The target is a bacterial regulatory helix-turn-helix protein of the AraC family, from Gammaproteobacteria.

Target sequence: MPPYIDEITDLVRKQIAYLLHQGEPTIEQLAERLNYSRRTLQRRLTEAGTNFRKELNIVRYELAKSYLKDPRLQIVEIALLLGYAEHSPFTRAYKEWSGKTPQQAREEMNN

Starting antibody Fv, numbered sequentially along each chain: VH: EVKLVESGGDLVKPGGSLKLSCAASGFPFSYLSMSWVRQTPDKRLEWVATISGDGSRTYYPDSVKGRFTISRDNAKNTLYLQMSSLKSEDTAMYYCARLDLVSILGGFYWGQGTTVTVSS VL: DIELTQSPSSLTVTAGEKVTMSCKSSQSIPEKFFGFVDLTWYQQKPGQPPKLLIYWAEFRASGVPDRFTGSGSGRDFTLTISSVQAEDLAVYYCQNDYKGIITFGAGTKLELK

Folding the sequences together gives this model.
Amino acid sequence: MPPYIDEITDLVRKQIAYLLHQGEPTIEQLAERLNYSRRTLQRRLTEAGTNFRKELNIVRYELAKSYLKDPRLQIVEIALLLGYAEHSPFTRAYKEWSGKTPQQAREEMNN
Amino acid sequence: EVKLVESGGDLVKPGGSLKLSCAASGFPFSYLSMSWVRQTPDKRLEWVATISGDGSRTYYPDSVKGRFTISRDNAKNTLYLQMSSLKSEDTAMYYCARLDLVSILGGFYWGQGTTVTVSS
Amino acid sequence: DIELTQSPSSLTVTAGEKVTMSCKSSQSIPEKFFGFVDLTWYQQKPGQPPKLLIYWAEFRASGVPDRFTGSGSGRDFTLTISSVQAEDLAVYYCQNDYKGIITFGAGTKLELK
């Protein structure tokens, strides 16, 4: 039994990553892509111990860490890749997730 | 509407120099990395150079490193490729391109290209 | 570092046929988080620049018809056209970005009888 993660959360995370390329995802868009009603999707996520916002933040954080390793990408470009309209909301969110700014994290990765 | 318009392609003798330009519009140019990609007469695609959005970092394959310089002027929304020590192998259609997955900005934009011919 | 080998170099088919073409990497392309693999497919029609078709090995770009399917992992990737249309006449290229080095395959030319 190799998967340690609920099947629904794996599907949700992959679809969130796809939707982020199109802007900030909504739970309605996610439900539509998974062929669920919004209510069914929320119930399935609650049963898995999570919710849409938690899963969105998990995906954003993992993508952010991956993008920060790429020195070709400015911080503002990474914010756009994560569905933010501007640099500042991304910087604030990343600091909340990791305890450091994106710039600080990038500097540590280069060591 | 996103537009990338290359110019400056010409016929040049081996050992010569040439500077290509790419005028960009319809997106926040200064935020985004940009690339040059060339297509040789046999239709092969070859990446030539990439520059970060603020211009602080540049990247090249070994085949052009030391001979080509990518630059940008963000005030003019223009990307450049300075080519020197040109060889016959550099004969190609040169595309200004964005090779990035940001689809909300219309990711993977390619211009129409400008032709560089290196011949004696 | 990474070389991409596309096969066949050309295909001639009739409209409605299923077409499969291959892109093979000289070394395994690592999965990023969530299983994503950085392998891109382009379509280039005569007289046009390349156009994004598939990214992350399997995701269709906006506006790309459902008949186009990308798949694969490790070293072996495929592009499938389930029922070829006349407008699919093009050269198809795969691309990888590995640690900032961008590599293209030599292309597969699709022709119609």
């Amino acid at each position: 039994m190799p998967p340690y993660i609920d099947e629904i959360t794996d599907l949700v995370r992959k679809q969130i990553a796809y939707l982020l390329h199109q802007g900030e995802p909504t739970i309605e868009q996610l439900a539509e892509r998974l062929n669920y009603s919004r209510r069914t999707l929320q119930r399935r996520l609650t049963e898995a111990g999570t919710n849409f916002r938690k899963e969105l933040n998990i995906v954003r954080y993992e993508l952010a860490k991956s993008y920060l390793k790429d020195p070709r990408l400015q911080i503002v470009e990474i914010a756009l890749l994560l569905g933010y309209a501007e640099h500042s909301p991304f910087t604030r969110a990343y600091k909340e997730w990791s305890g450091k700014t994106p710039q600080q994290a990038r500097e540590e990765m280069n060591n | 509407e996103v537009k990338l318009v290359e110019s400056g392609g010409d016929l040049v003798k081996p050992g010569g120099s040439l500077k290509l330009s790419c005028a960009a519009s319809g997106f926040p140019f200064s935020y985004l990395s940009m690339s040059w990609v060339r297509q040789t007469p046999d239709k092969r695609l070859e990446w030539v150079a990439t520059i970060s959005g603020d211009g602080s970092r540049t990247y090249y394959p070994d085949s052009v490193k030391g001979r080509f310089t990518i630059s940008r002027d963000n005030a003019k929304n223009t990307l450049y490729l300075q080519m020197s020590s040109l060889k016959s192998e550099d004969t190609a259609m040169y595309y200004c391109a964005r090779l990035d997955l940001v689809s909300i900005l219309g990711g993977f934009y390619w211009g129409q290209g400008t032709t560089v011919t290196v011949s004696s | 570092d990474i070389e991409l080998t596309q096969s066949p170099s050309s295909l001639t088919v009739t409209a409605g046929e299923k077409v499969t073409m291959s892109c093979k990497s000289s070394q395994s392309i690592p999965e990023k988080f969530f299983g994503f693999v950085d392998l891109t497919w382009y379509q280039q029609k005569p007289g046009q620049p390349p156009k994004l078709l598939i990214y992350w090995a399997e995701f269709r770009a906006s506006g790309v018809p459902d008949r186009f399917t990308g798949s694969g992992s490790g070293r072996d990737f495929t592009l499938t056209i389930s029922s070829v249309q006349a407008e699919d006449l093009a050269v198809y290229y795969c691309q990888n970005d590995y640690k900032g080095i961008i590599t293209f395959g030599a292309g597969t030319k699709l022709e119609l009888k």

All structures and binding effects described here came from computational prediction, and none was measured in a lab.

## Heavy S30G and light I102S

The first variant combined S30G in heavy CDR-H1 with I102S in light CDR-L3, and its predicted affinity was lower than that of the starting design. Heavy Ser30 had made a backbone hydrogen bond to the target's Gln74, whereas glycine only grazed that residue. Light Ile102 had brushed the target's Arg72, and serine found no lasting contact.

Light Trp56 picked up the target's Ala17, but heavy Arg57 let go of the target's Pro71. Glycine's flexibility may have loosened the heavy loop, though the effects of the two mutations could not be separated. The starting design remained the incumbent.

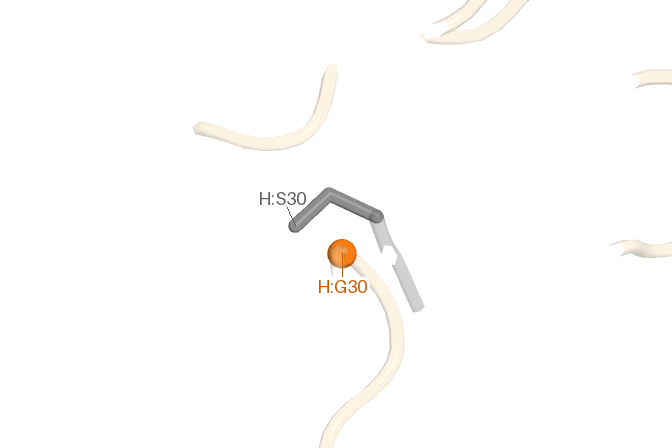
Heavy S30G, with no target residue near enough to draw; in the close-ups, the old side chain is gray, the new one orange and target residues blue. Each close-up shows one of several predicted models, with close polar atoms joined by dashes; a bond that most other predictions lack is treated as absent in the text.

## Light W56Y

Replacing the CDR-L2 tryptophan with tyrosine, light W56Y, lowered predicted affinity. Both rings rested against the target's His21, and heavy Arg57 even gained a hydrogen bond to the backbone of the target's Pro71. The contacts therefore did not explain the drop. Tryptophan's broader ring may simply have covered this surface better, and it stayed.

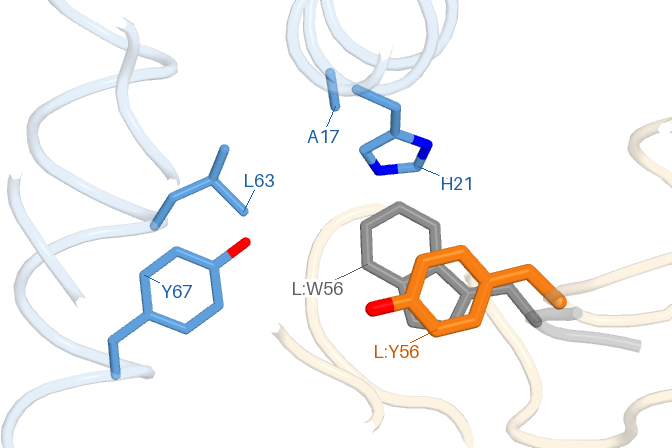
Light W56Y beside the target's Ala17, His21, Leu63 and Tyr67.

## Light F33R and Y55T

Predicted affinity was lower with light F33R, in CDR-L1, and light Y55T, in the framework. Light Phe33 had lain across the target's Glu62, Leu63 and Ser66. Arginine formed a salt bridge with Glu62 but gave up the other two. Light Tyr55 had both leaned on the target's His21 and hydrogen-bonded to it, while the shorter threonine hardly reached it.

A new backbone hydrogen bond from light Arg60 to the target's Tyr18 did not rescue the pair. The polar gains probably could not pay for the lost aromatic packing, and both mutations were dropped.

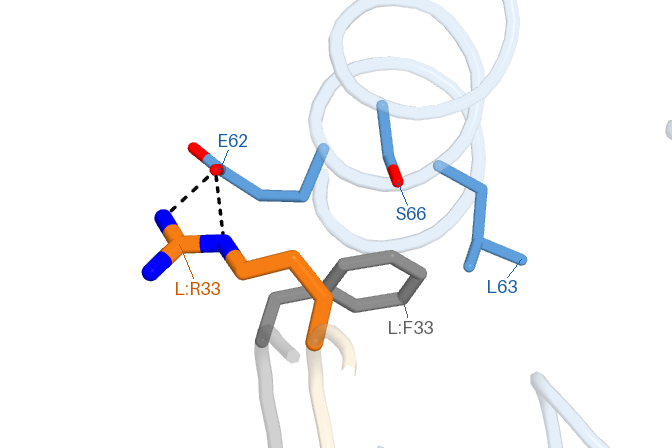
Light F33R with the target's Glu62, Leu63 and Ser66.

## Heavy S103E

With heavy S103E, in CDR-H3, predicted affinity came out higher. The serine had sat against the target's His21 and used its side chain to hydrogen-bond to that residue's backbone. With glutamate, the bond ran from backbone to backbone, and contact extended to the target's Gln22. Next door, heavy Val102 now reached the target's Leu80.

No salt bridge appeared, so the benefit seems to have come from a better-seated loop more than from the charge. This variant became the incumbent.

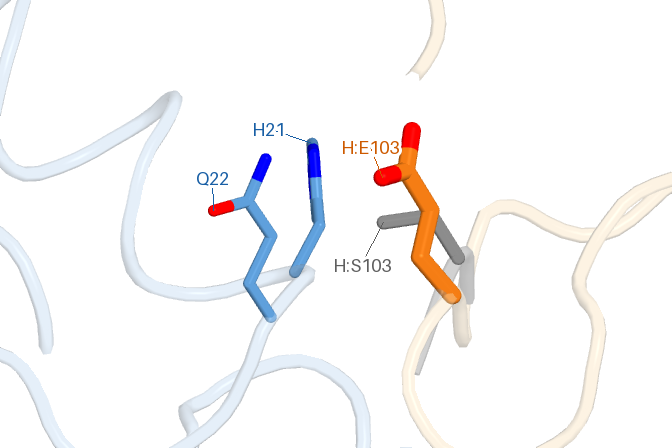
Heavy S103E next to the target's His21 and Gln22.

## Light F36M and G100L

Adding light F36M in CDR-L1 and light G100L in CDR-L3 gave higher predicted affinity than the incumbent. Light Phe36 had touched the target's Lys14 and Ala17. Methionine kept Lys14, and light Phe33 took over Ala17. Light Gly100 had only skimmed the target's Arg72, whereas leucine settled against both Pro71 and Arg72.

Leucine suits a proline ring and the hydrocarbon stem of an arginine, so it plausibly filled useful space. Neither mutation was tested alone, however, and both were carried into the new incumbent.

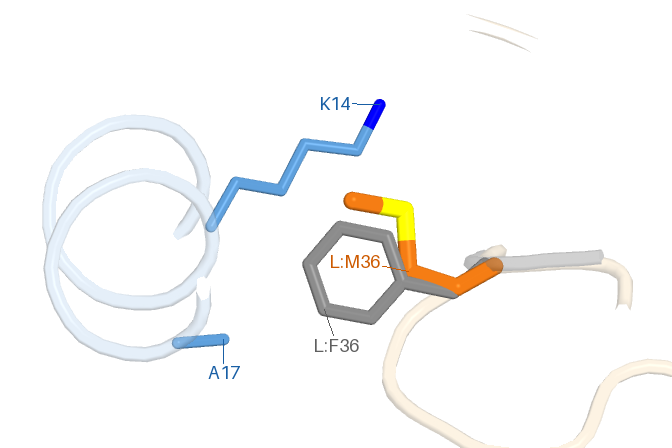
Light F36M near the target's Lys14 and Ala17.

## Heavy G53T and light I102W

Heavy G53T, in CDR-H2, came with light I102W, and predicted affinity was much lower. Threonine pressed against the target's Gln74, which glycine had scarcely met. Meanwhile, heavy Ser30 and Tyr31 lost their backbone hydrogen bonds to Gln74, and heavy Asp54 lost touch with it. The light-chain tryptophan did no more than isoleucine against the target's Arg72, and light Asp97 now lay near the like charge of the target's Asp70.

Threonine may have crowded Gln74 out of place, although the bulky tryptophan could share the blame. Neither was kept.

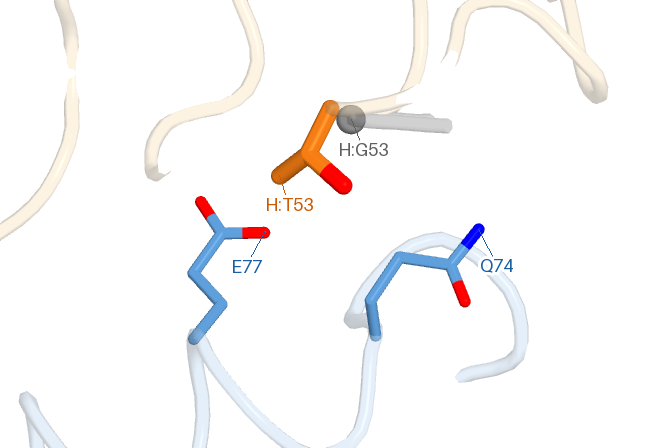
Heavy G53T alongside the target's Gln74 and Glu77.

## Heavy E103D and I104F

Two neighboring mutations in CDR-H3, heavy E103D and I104F, left predicted affinity lower. In the incumbent, both positions made backbone hydrogen bonds with the target's His21, and heavy Ile104 also touched the target's Gln22. Aspartate held no steady contact. Phenylalanine lay against the target's His21 and Leu81, but the backbone bonds were gone.

Since aspartate preserved the charge, an acid at this position was evidently not sufficient. The loop's shape probably mattered more than the added hydrophobic contact, and the incumbent stood.

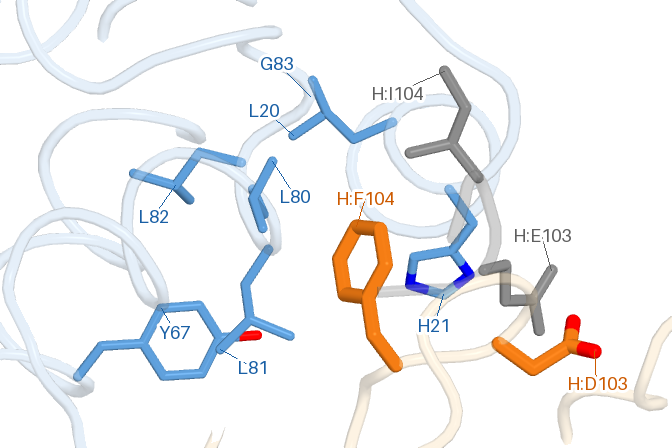
Heavy E103D and I104F, with the old binder laid onto the new pose, near target residues including His21, Tyr67, Leu80 and Leu81.

## Heavy D100Y

Predicted affinity was essentially unchanged by heavy D100Y. This CDR-H3 aspartate had sat close to the target's Glu77, an apparently unfavorable pairing of negative charges. Tyrosine removed it, hydrogen-bonded to the target's Asp70 and Arg72, and rested on Leu73. Heavy Arg98 also formed a salt bridge with Glu77.

The contacts looked better and offered no clear reason for the flat result. New polar bonds can be offset by the cost of displacing water, which may have happened here. The aspartate remained.

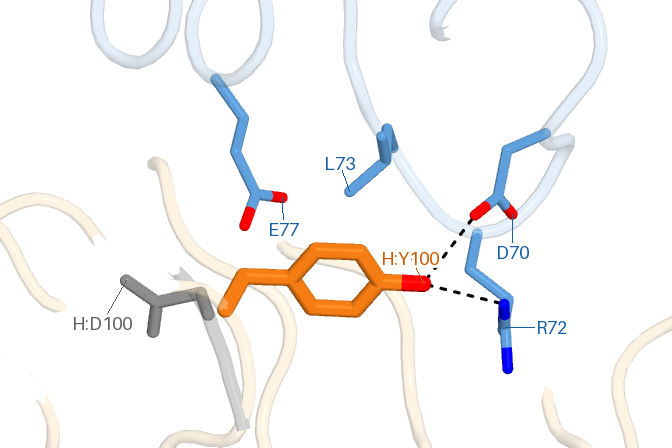
Heavy D100Y among the target's Asp70, Arg72, Leu73 and Glu77.

## Heavy L32K

Heavy L32K, in CDR-H1, resulted in lower predicted affinity. Leucine had fitted against the target's Glu77. Lysine might seem a natural partner for that acid, but it made only glancing contact and no salt bridge. The position appeared to value nonpolar packing over an opposite charge, and leucine was retained.

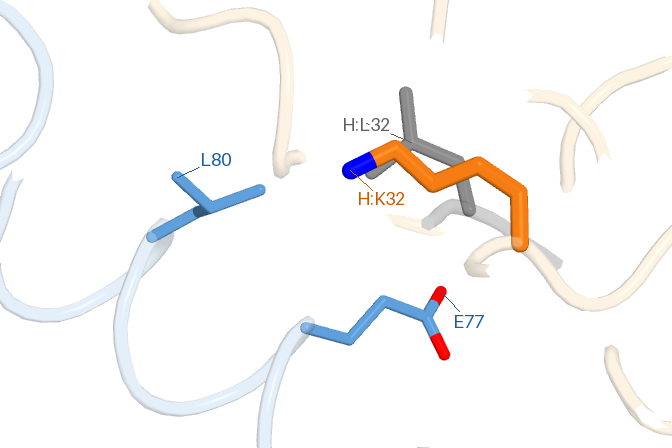
Heavy L32K with the target's Glu77 and Leu80.

## Heavy Y59R and light D97N

Predicted affinity fell far below the incumbent's when heavy Y59R, in CDR-H2, was paired with light D97N, in CDR-L3. Both original residues had engaged the target's Arg72, the tyrosine by packing and the aspartate through a salt bridge. The new arginine had no stable contact, and the asparagine barely reached Arg72. Heavy Val102 also slipped off the target's Leu80.

Together the mutations removed a negative charge and added a positive one around a positive target residue, a likely cause of the loss. Both were discarded.

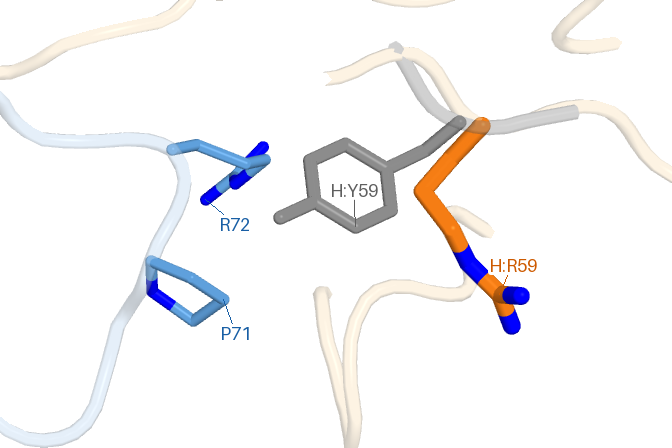
Heavy Y59R near the target's Pro71 and Arg72.

## Heavy Y59Q

On its own, heavy Y59Q left predicted affinity about level. Glutamine lay against the target's Arg72 as tyrosine had, so an aromatic ring did not seem essential. That suggested the previous drop owed more to the introduced arginine, the missing salt bridge, or both. The incumbent kept its tyrosine.

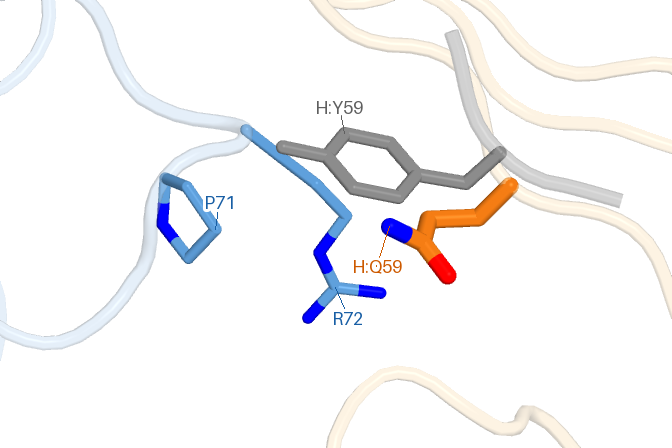
Heavy Y59Q beside the target's Pro71 and Arg72.

## Heavy L101K

Lower predicted affinity followed heavy L101K in CDR-H3. Leucine had leaned on the target's His21, while lysine instead met the target's Tyr67 and formed a salt bridge with Asp70. Heavy Val102 gained the target's His21 but lost Leu80, and light Phe33 lost the target's Ala17. The salt bridge apparently came at the expense of surrounding packing, and the mutation was not adopted.

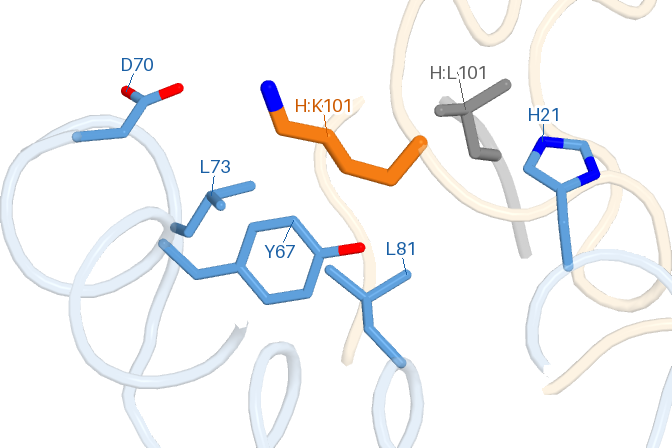
Heavy L101K amid the target's His21, Tyr67, Asp70, Leu73 and Leu81.

## Heavy S30K

For heavy S30K, predicted affinity was lower. Lysine made no lasting target contact, and the backbone hydrogen bonds from heavy positions 30 and 31 to the target's Gln74 both disappeared. Packing on the target's Leu80 and Ala17 also thinned, although light Ser62 gained a hydrogen bond to the target's Gln22.

Glycine at this position had also come with the loss of its Gln74 bond. Serine may help hold the backbone in the required shape, and it stayed in place.

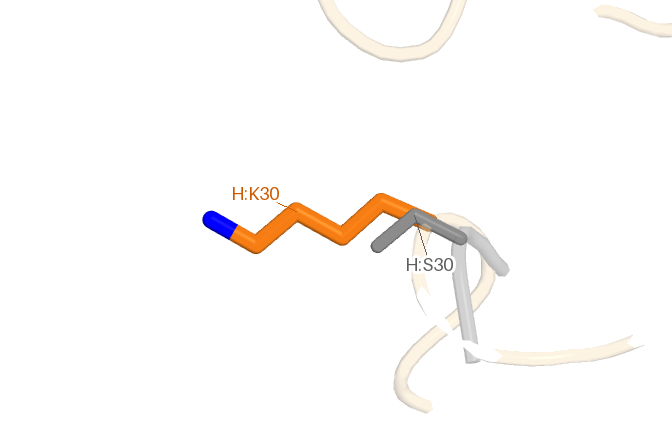
Heavy S30K, with no target residue close enough to be shown.

## Heavy L32F

Heavy L32F made no appreciable difference to predicted affinity. Phenylalanine preserved the contact with the target's Glu77 and extended to Leu80. Taken with the lysine result, this suggested that the site preferred a hydrophobic side chain but did not reward extra bulk. The incumbent was unchanged.

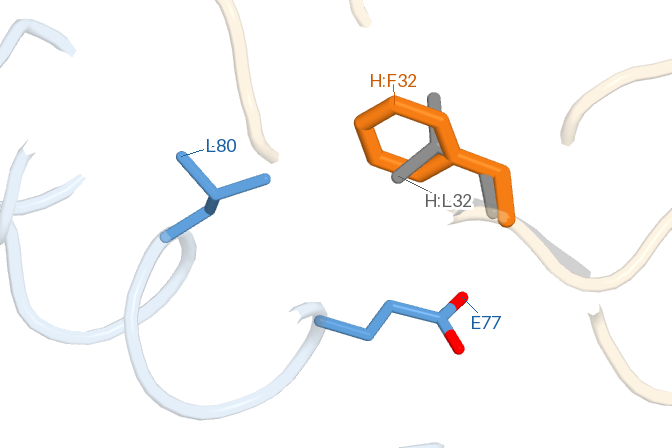
Heavy L32F against the target's Glu77 and Leu80.

## Heavy S33D

With heavy S33D, in CDR-H1, predicted affinity was far lower. Serine had hydrogen-bonded to the target's Glu77 through both its backbone and its hydroxyl. Aspartate lost those bonds and, despite touching the target's Arg72, placed a negative charge beside Glu77. Farther away, light Tyr55 lost its hydrogen bond to the target's His21. Exchanging a hydrogen-bond donor for a repelling charge likely explained the loss, and the variant was set aside.

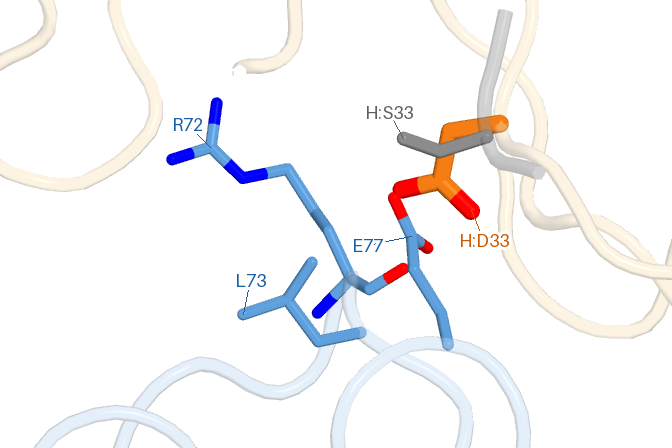
Heavy S33D with the target's Arg72, Leu73 and Glu77.

## What this target wants

The best design carried heavy S103E, light F36M and light G100L. Its interface was modelled confidently, and its predicted affinity was much higher than at the start.

Final sequences: VH: EVKLVESGGDLVKPGGSLKLSCAASGFPFSYLSMSWVRQTPDKRLEWVATISGDGSRTYYPDSVKGRFTISRDNAKNTLYLQMSSLKSEDTAMYYCARLDLVEILGGFYWGQGTTVTVSS VL: DIELTQSPSSLTVTAGEKVTMSCKSSQSIPEKFFGMVDLTWYQQKPGQPPKLLIYWAEFRASGVPDRFTGSGSGRDFTLTISSVQAEDLAVYYCQNDYKLIITFGAGTKLELK

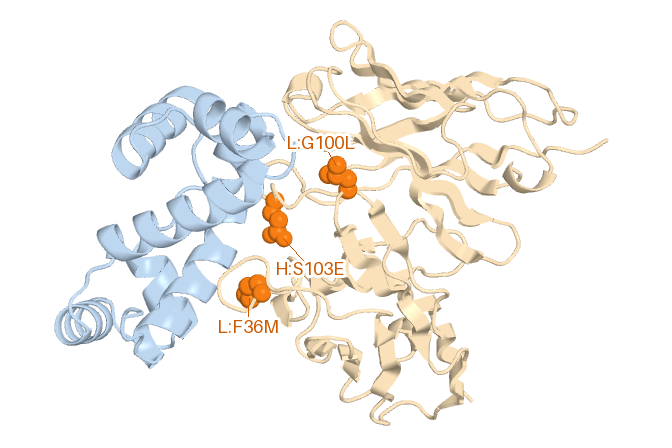
The final complex, with the target in pale blue, the binder in pale orange and the side chains that differ from the start as orange spheres.

Around the target's Gln74 and Glu77, the predictions favored an undisturbed heavy CDR-H1: serines at 30 and 33, Tyr31 keeping its backbone bond, and leucine or phenylalanine at 32, with glycine left at nearby heavy 53. At the target's Arg72, they favored light Asp97 for the salt bridge and a neutral residue at heavy 59. Light Leu100 added packing there, though it was only tested together with light Met36.

The target's His21 was best served by backbone bonds from heavy Glu103 and Ile104, with heavy Leu101, light Tyr55 and light Trp56 close around it. Light Phe33 supplied an aromatic face for the patch around the target's Leu63.

The predictions argued against an acid at heavy 33, bulk that might crowd the target's Gln74, and trading hydrophobic side chains for positive ones, even when a salt bridge formed. Extra contacts were no guarantee of a gain, and preserving backbone hydrogen bonds and close packing was the better guide.